The target is an ACB domain-containing protein from Bacteroidota, possibly a single domain of it: MDKKVLHKEFEDAFRRVSNSSQEFPPDVLLQFYALYKQATQKNTFSHNEGEHELVSAFKINALLQVKGMTEDEAMEAYVEAAKKYL

The starting binder is a nanobody (VHH): QVQLVESGGGVVQPGRSLRLSCAASGFLSNVLGIGWYRQAPGKQRELVASIKVSDGSKNYADSVKGRFTISRDNSKNTMYLQMNSLKPEDTAVYYCATVVISGSGIALYWGQGTQVTVSS

Predicted complex (target, then binder):
Amino acid sequence: MDKKVLHKEFEDAFRRVSNSSQEFPPDVLLQFYALYKQATQKNTFSHNEGEHELVSAFKINALLQVKGMTEDEAMEAYVEAAKKYL
Amino acid sequence: QVQLVESGGGVVQPGRSLRLSCAASGFLSNVLGIGWYRQAPGKQRELVASIKVSDGSKNYADSVKGRFTISRDNSKNTMYLQMNSLKPEDTAVYYCATVVISGSGIALYWGQGTQVTVSS
């Protein structure tokens, strides 16, 4: 797939998921969260002082589920998840 | 838009018990975890006990293991903290908390807190 086409599909999928009024189950929301962070290279998780340890645990666990994916692989998975759940 | 209301705090003597309740209302489908935090004067809030919603697993701070029990009644949208063998060191404001996920973010919400004072 052309990278420009993939990036546009990813941006469109992100917009549709973000603007959706659909109530996704928590595990689906965690999947979208993790794939987005991996696809945009925002997956470097730094614990800010004052962030509560319970929140950090959920973030870390979600990111571990997609560790090792390339940016493009995560974009493709995000687009496929959007097709499946929207 | 989870609303949390704590109750059950009070003043008790060392060795006694209290049961805290947290009634949750509003939109509950996006809750990942629930727990109790406490904050003593001049100290940071600390996690006391938690439940992971997906599998019901529980976690406790070392300082309360064997004395405190977190539980949940799904039919009432209510969480409890049973506090046995209370010590003066347990004196704090206790906060009910939820971890929620929405859009692309994971965040923590708090109740207003309930005071627990253990003193002779």
């Amino acid at each position: 797939m052309d990278k420009k086409v993939l990036h546009k599909e990813f941006e469109d999928a992100f917009r549709r998921v973000s603007n959706s009024s659909q109530e996704f189950p928590p595990d689906v929301l965690l999947q979208f969260y993790a794939l987005y962070k991996q696809a945009t290279q925002k997956n470097t998780f730094s614990h800010n002082e004052g962030e509560h340890e319970l929140v950090s645990a959920f973030k870390i666990n979600a990111l571990l589920q997609v560790k090792g994916m390339t940016e493009d692989e995560a974009m493709e998975a995000y687009v496929e998840a959007a097709k499946k759940y929207l | 838009q989870v609303q949390l209301v704590e109750s059950g705090g009070g003043v008790v003597q060392p060795g006694r018990s209290l049961r805290l309740s947290c009634a949750a209302s509003g939109f509950l489908s996006n809750v990942l975890g629930i727990g109790w935090y406490r904050q003593a004067p001049g100290k940071q809030r600390e996690l006391v006990a938690s439940i992971k919603v997906s599998d019901g697993s529980k976690n406790y701070a070392d300082s309360v293991k064997g004395r405190f029990t977190i539980s949940r009644d799904n039919s009432k949208n209510t969480m409890y903290l049973q506090m046995n063998s209370l010590k003066p060191e347990d004196t704090a404001v206790y906060y009910c908390a939820t971890v929620v996920i929405s859009g692309s973010g994971i965040a923590l919400y708090w109740g207003q807190g309930t005071q627990v004072t253990v003193s002779s």

The site is mostly helical. Target P26, L29 and L30 form a nonpolar patch under binder L32 (CDR1) and I101 (CDR3), while target L54, V55 and F58 meet binder V99. Binder I106 lies against target Y33, V55, F58 and K59, and binder L108 and W110 cover the target's loop residue H52. Numbering runs sequentially along each chain and follows no antibody scheme. All structures are models, and the effects on binding are predicted from them, not measured.

## Trial 1: G105P

G105P, in CDR3, is expected to hurt. The glycine only grazes target Y33, and with proline the binder cannot be placed reliably. Proline may restrict a backbone shape the loop needs, though there are no new contacts to confirm this.

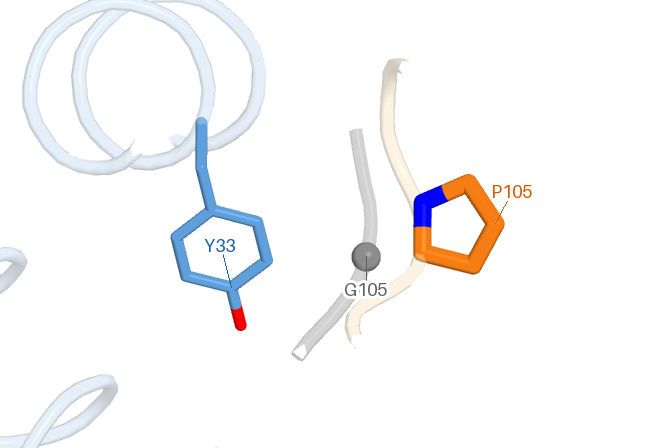
G105P beside target Y33, with the old residue in gray, the new one in orange and the target in blue. Here and below, any dashes link polar atoms that lie close in one sampled model; the text goes by what most predictions agree on, which may be fewer bonds.

## Trial 2: F27Y/L32F

The predicted effect of the CDR1 pair F27Y/L32F is negative. Binder F27 starts at the edge of target E23, and binder L32 rests on target P26, L30 and F58. The variant has no dependable pose, and the two mutations cannot be judged separately here.

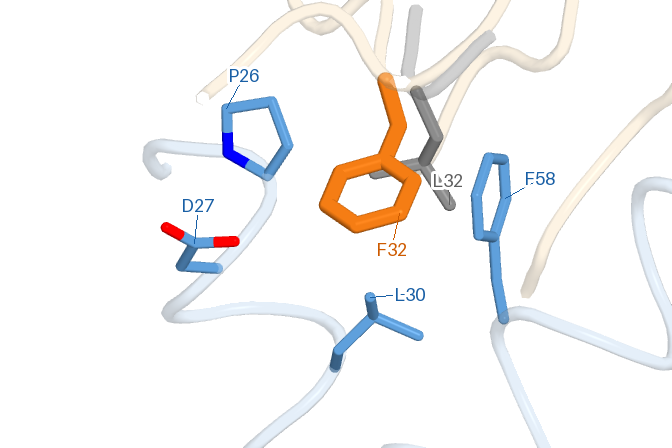
L32F with target P26, D27, L30 and F58.

## Trial 3: F27Y/G105P

Combining F27Y/G105P is expected to hurt. Both original residues make only glancing contact, with target E23 and Y33 respectively, and the variant's placement is again uncertain. G105P was unfavorable alone and could account for this. The starting sequence remains the working design.

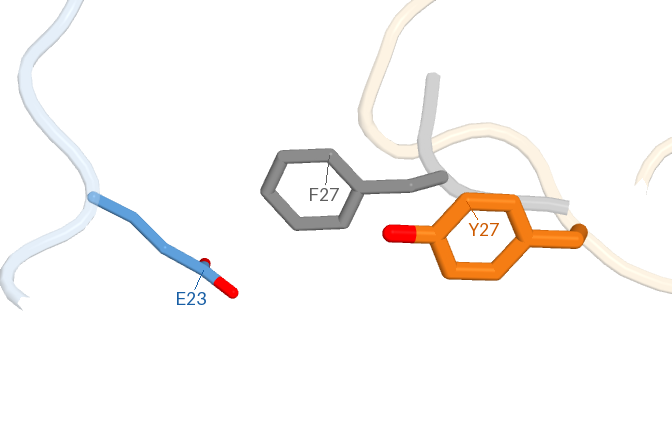
F27Y near target E23, with the variant laid onto the earlier design's pose.

## Trial 4: G105D

G105D is expected to help, and it enters the working design. Where glycine merely brushed target Y33, aspartate forms a salt bridge with target K59, and neighboring binder S104 gains contact with target F14. An acid within reach of a lysine is a plausible source of the improvement.

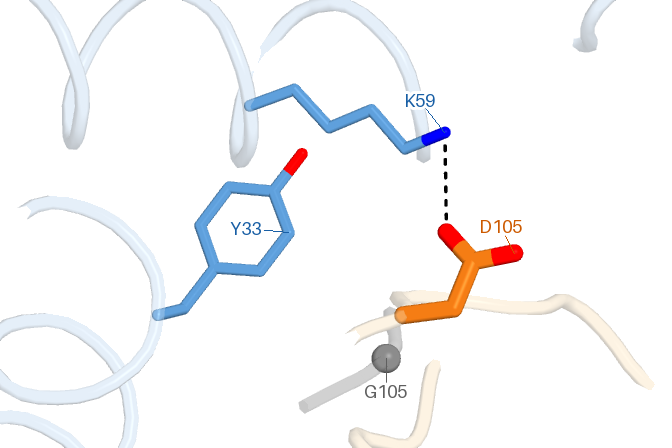
G105D with target Y33 and K59.

## Trial 5: S104P

For S104P, in CDR3, the predicted effect is neutral, so serine stays. Proline keeps the packing against target F14 and Y36 and the backbone hydrogen bond to target K37, suggesting that the serine hydroxyl is dispensable. Binder D105 switches its salt bridge from target K59 to K37.

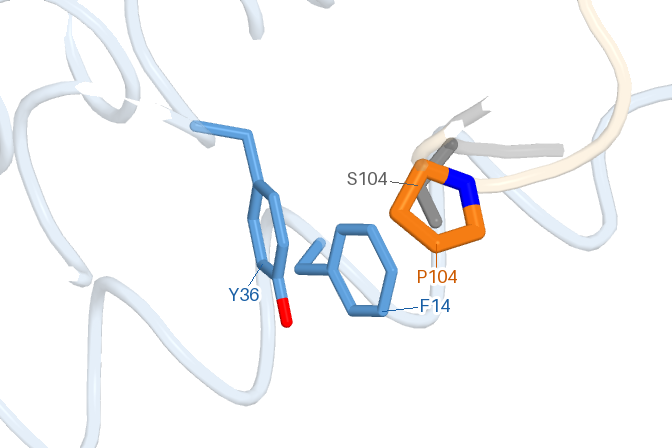
S104P with target F14 and Y36.

## Trial 6: G103P

The predicted effect of G103P is positive, and the mutation is carried forward. This CDR3 glycine had no consistent partner. Proline sits against target V17 and L29, and its backbone hydrogen-bonds to that of target Y33. Added nonpolar contact and a stiffer loop probably outweigh the losses: binder L32 leaves target P26, and binder Y37 gives up its hydrogen bond to the target L54 backbone.

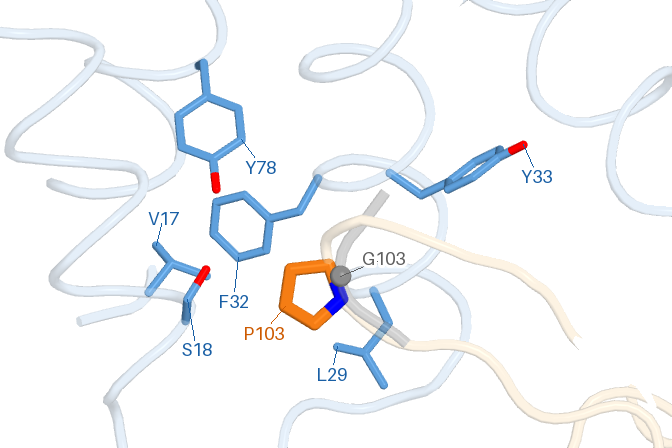
G103P with target V17, S18, L29, F32, Y33 and Y78, with the old binder laid onto the new pose.

## Trial 7: N30L/S104M

N30L/S104M is expected to hurt badly. In CDR1, the leucine keeps target L29 and adds P26. In CDR3, methionine retains target F14 but loses Y36 and the backbone hydrogen bond to K37. Binder L32, L47 and S50 also come off target L30, E53 and L54, respectively. The longer side chain at 104 may displace the loop, but neither mutation is tested alone.

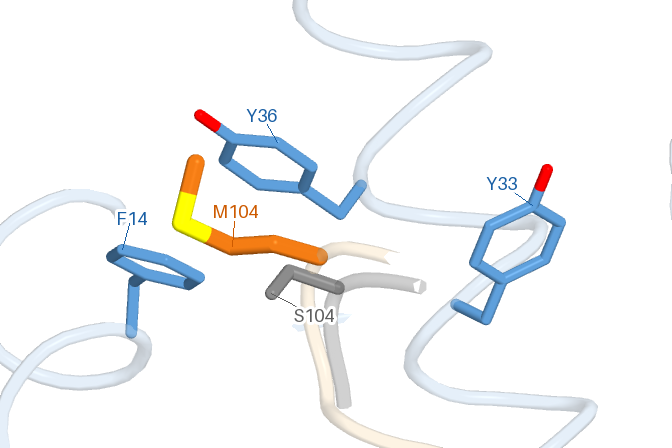
S104M with target F14, Y33 and Y36.

## Trial 8: S29D/S104P

With S29D/S104P, the predicted effect is negative. Binder S29, in CDR1, only skirts target E23 and P26, and aspartate puts a like charge beside E23. Proline preserves the contacts at 104. Elsewhere, binder Y37 regains its bond to target L54 and binder D105 gains a salt bridge to target K37, while binder S50 and P103 lose target L54 and V17, respectively. Since S104P was neutral in an earlier background, repulsion is the likelier cause.

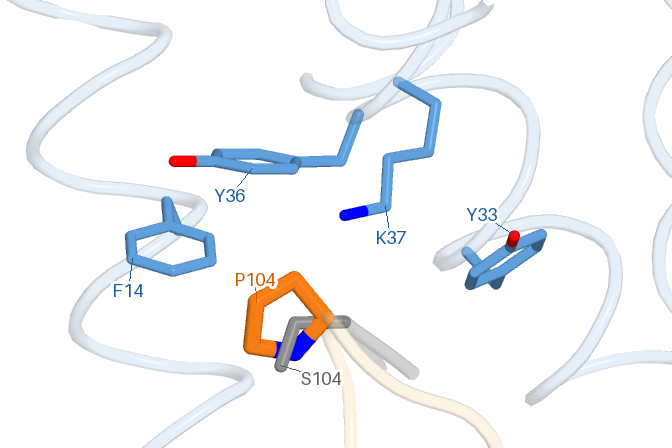
S104P with target F14, Y33, Y36 and K37.

## Trial 9: G33I/I106L

G33I/I106L has a strongly negative predicted effect. In CDR1, isoleucine turns a faint contact with target F58 into packing on L54 and F58, while leucine at 106 keeps target Y33, F58 and K59. The surroundings rearrange: target L54 exchanges binder S50 for binder Y37 and L47, and binder L47 and V99 lose target E53 and F58, respectively. Crowding at 33 is plausible, though the altered branching at 106 may also matter.

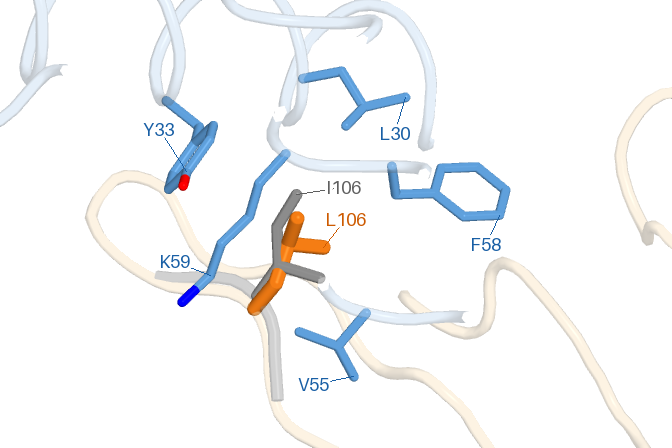
I106L with target L30, Y33, V55, F58 and K59.

## Trial 10: N30E/S50G

The pair N30E/S50G is expected to hurt. Glutamate lies against target L29 as asparagine did, but glycine at CDR2 position 50 gives up the serine's contact with target L54. The cost could come from that lost packing, from a charge beside a nonpolar residue, or from both.

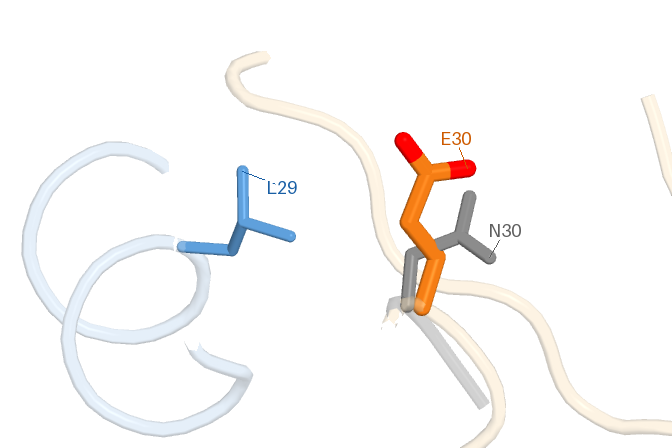
N30E with target L29.

## Trial 11: G33A/I101V

G33A/I101V is expected to help, and both mutations join the working design. Alanine reaches target L54 and F58, where glycine hardly met F58. The shorter valine keeps target L29 and L30 but lets go of Y33. A methyl group filling a small gap at binder position 33 is a reasonable explanation, although the benefit can only be assigned to the pair.

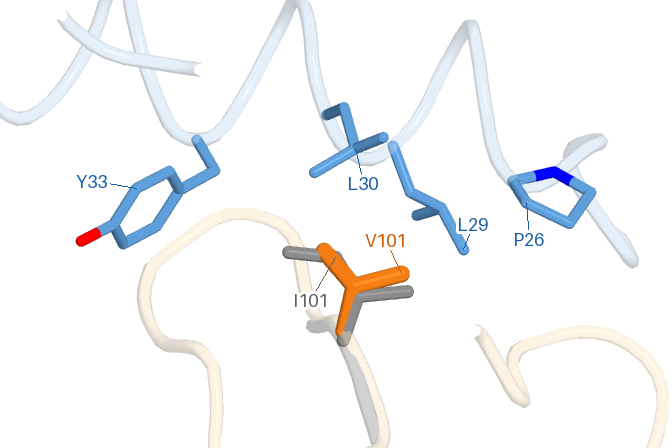
I101V with target P26, L29, L30 and Y33.

## Trial 12: N30F/L32N

The predicted effect of N30F/L32N is large and negative. Phenylalanine makes fuller contact with target L29, but asparagine at 32 loses target L30 and keeps only F58. Binder S50 and V99 lose target L54 and V55, respectively, and the backbone bond between binder P103 and target Y33 disappears. A polar amide probably suits this nonpolar patch poorly, though the added ring may share the blame.

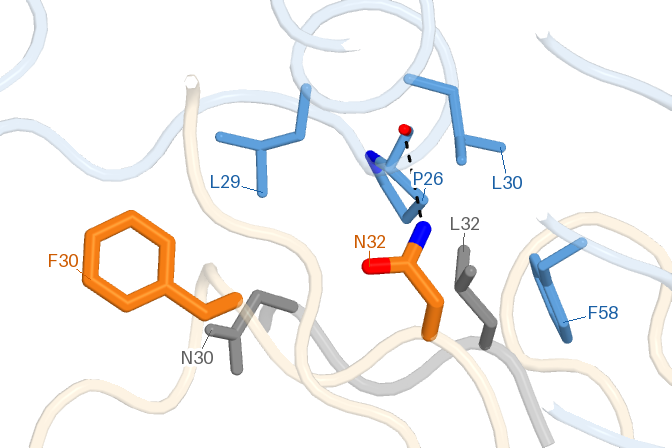
N30F/L32N with target P26, L29, L30 and F58.

## Trial 13: I106D

I106D, in CDR3, is expected to hurt severely. Isoleucine nestles among target Y33, V55, F58 and K59, whereas the aspartate variant yields no trustworthy pose. Despite the nearby lysine, this position appears to need hydrophobic packing, and burying a charge here would be costly.

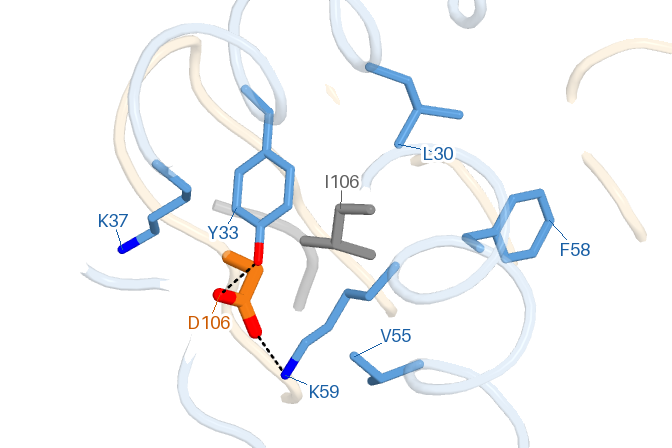
I106D with target L30, Y33, K37, V55, F58 and K59.

## Trial 14: V99Y

For V99Y, also in CDR3, the prediction is strongly negative. Valine touches target L54, V55 and F58, and tyrosine loses F58. Binder A33 and S50 both separate from target L54, although binder I106 gains target L30. The ring seems too large to fit without pushing its neighbors off the surface.

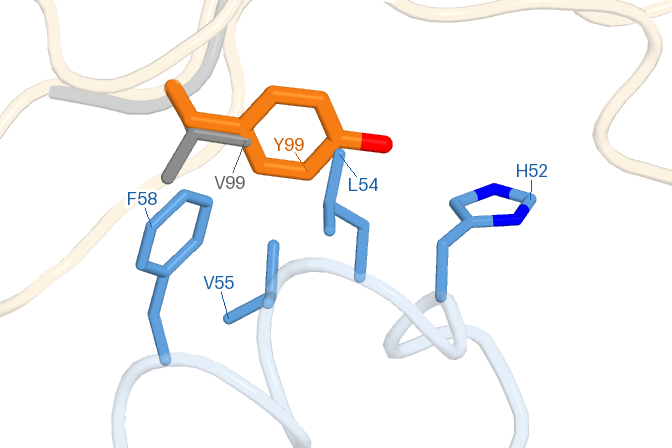
V99Y with target H52, L54, V55 and F58.

## Trial 15: L32F/D105T

L32F/D105T is expected to hurt considerably. Phenylalanine adds target P26 and L29 to the leucine's contacts with L30 and F58. Threonine gives up the salt bridge to target K59 and only skims Y33. Losing the charge pair is a possible cause, but this trial cannot separate it from the extra bulk at 32.

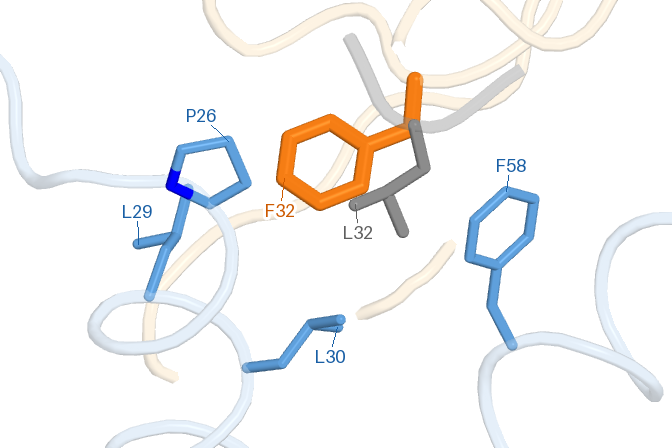
L32F with target P26, L29, L30 and F58.

## Trial 16: F27Y/A107Y

F27Y/A107Y is expected to make little difference and is not kept. Either ring at binder position 27 rests on target E23, and CDR3 position 107 stays at the fringe of target V55. Both positions seem to have room for tyrosine without offering it a new partner.

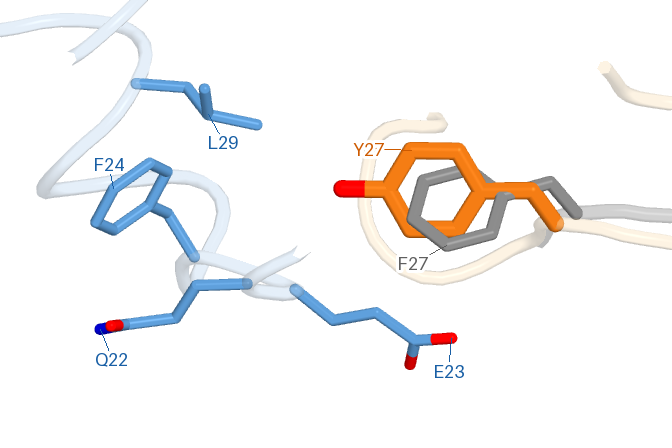
F27Y with target Q22, E23, F24 and L29.

## Trial 17: L32F

On its own, L32F has a strongly negative predicted effect. The ring again extends from target L30 and F58 to P26 and L29, but binder V99 loses target V55 and binder D105 loses its salt bridge to target K59. Extra contact in CDR1 apparently unseats CDR3. This mutation could therefore explain trial 15 without any contribution from D105T.

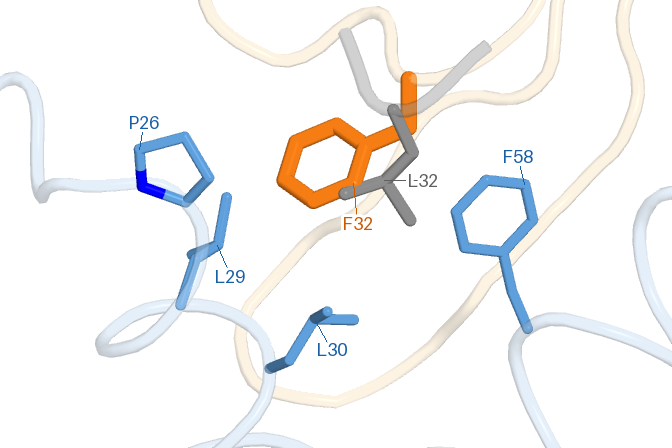
L32F among target P26, L29, L30 and F58.

## Trial 18: V101S

V101S is expected to hurt. Valine spans target L29 and L30, while serine reaches only L29. Binder L32 regains target P26 without making up the difference. A small polar side chain probably covers these leucines too poorly.

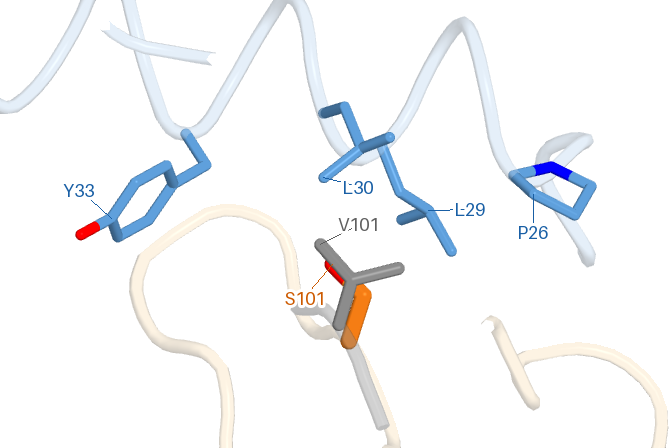
V101S with target P26, L29, L30 and Y33.

## Trial 19: S29P/L108Y

The predicted effect of S29P/L108Y is about neutral, leaving the working design unchanged. Proline drops the serine's marginal contacts with target E23 and P26. In CDR3, leucine lay on target H52 and V55, whereas tyrosine lies along E53, L54 and V55, hydrogen-bonding to E53 and to the backbone of L54 and V55. Binder A33 loses target L54 and binder W110 loses target H52, which may cancel the gains.

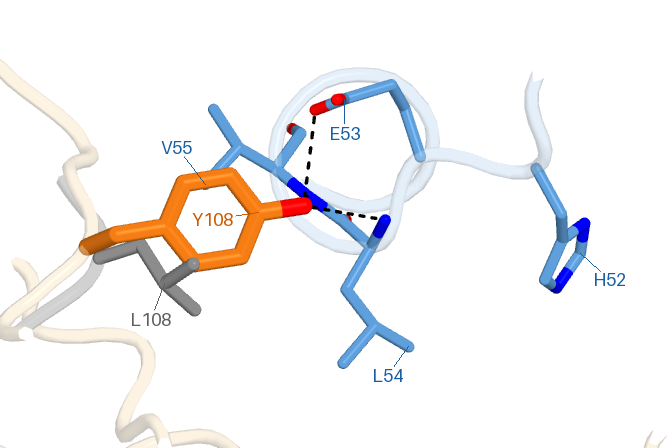
L108Y with target H52, E53, L54 and V55.

## The final design

The best design overall is the one from trial 11: QVQLVESGGGVVQPGRSLRLSCAASGFLSNVLAIGWYRQAPGKQRELVASIKVSDGSKNYADSVKGRFTISRDNSKNTMYLQMNSLKPEDTAVYYCATVVVSPSDIALYWGQGTQVTVSS

It carries G33A/I101V/G103P/G105D and is predicted to bind far better than the starting nanobody.

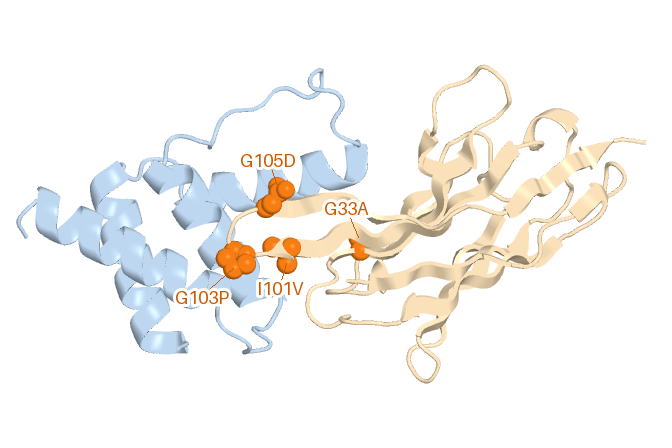
The whole final complex, with the target in pale blue, the binder in pale orange and the side chains of G33A/I101V/G103P/G105D as orange spheres.

## What this target wants

The predictions favor modestly sized aliphatic side chains over the target's nonpolar helical surface. Binder L32 and V101 cover the patch around target L29 and L30, while binder A33, V99 and I106 surround target F58 and its neighbors L54 and V55. Binder S50 adds contact with target L54, and binder Y37, L108 and W110 cover target H52.

In the middle of CDR3, the models favor proline at 103, against target V17 and L29 and backbone-bonded to target Y33. Position 104 suits a compact residue, serine or proline, that preserves the backbone bond to target K37. Position 105 suits aspartate, within reach of target K59.

The clearest things the predictions disfavor are aromatic bulk at binder positions 32 and 99, an acid at 106, serine at 101 and proline at 105. Paired mutations also suggest caution with an acid at 29, a polar residue at 32 and large side chains at 33 or 104. Binder positions 27, 107 and 108 appear to tolerate tyrosine without benefit. Throughout, a larger side chain that gains contacts often costs its neighbors theirs, so the predictions favor a close fit over added size.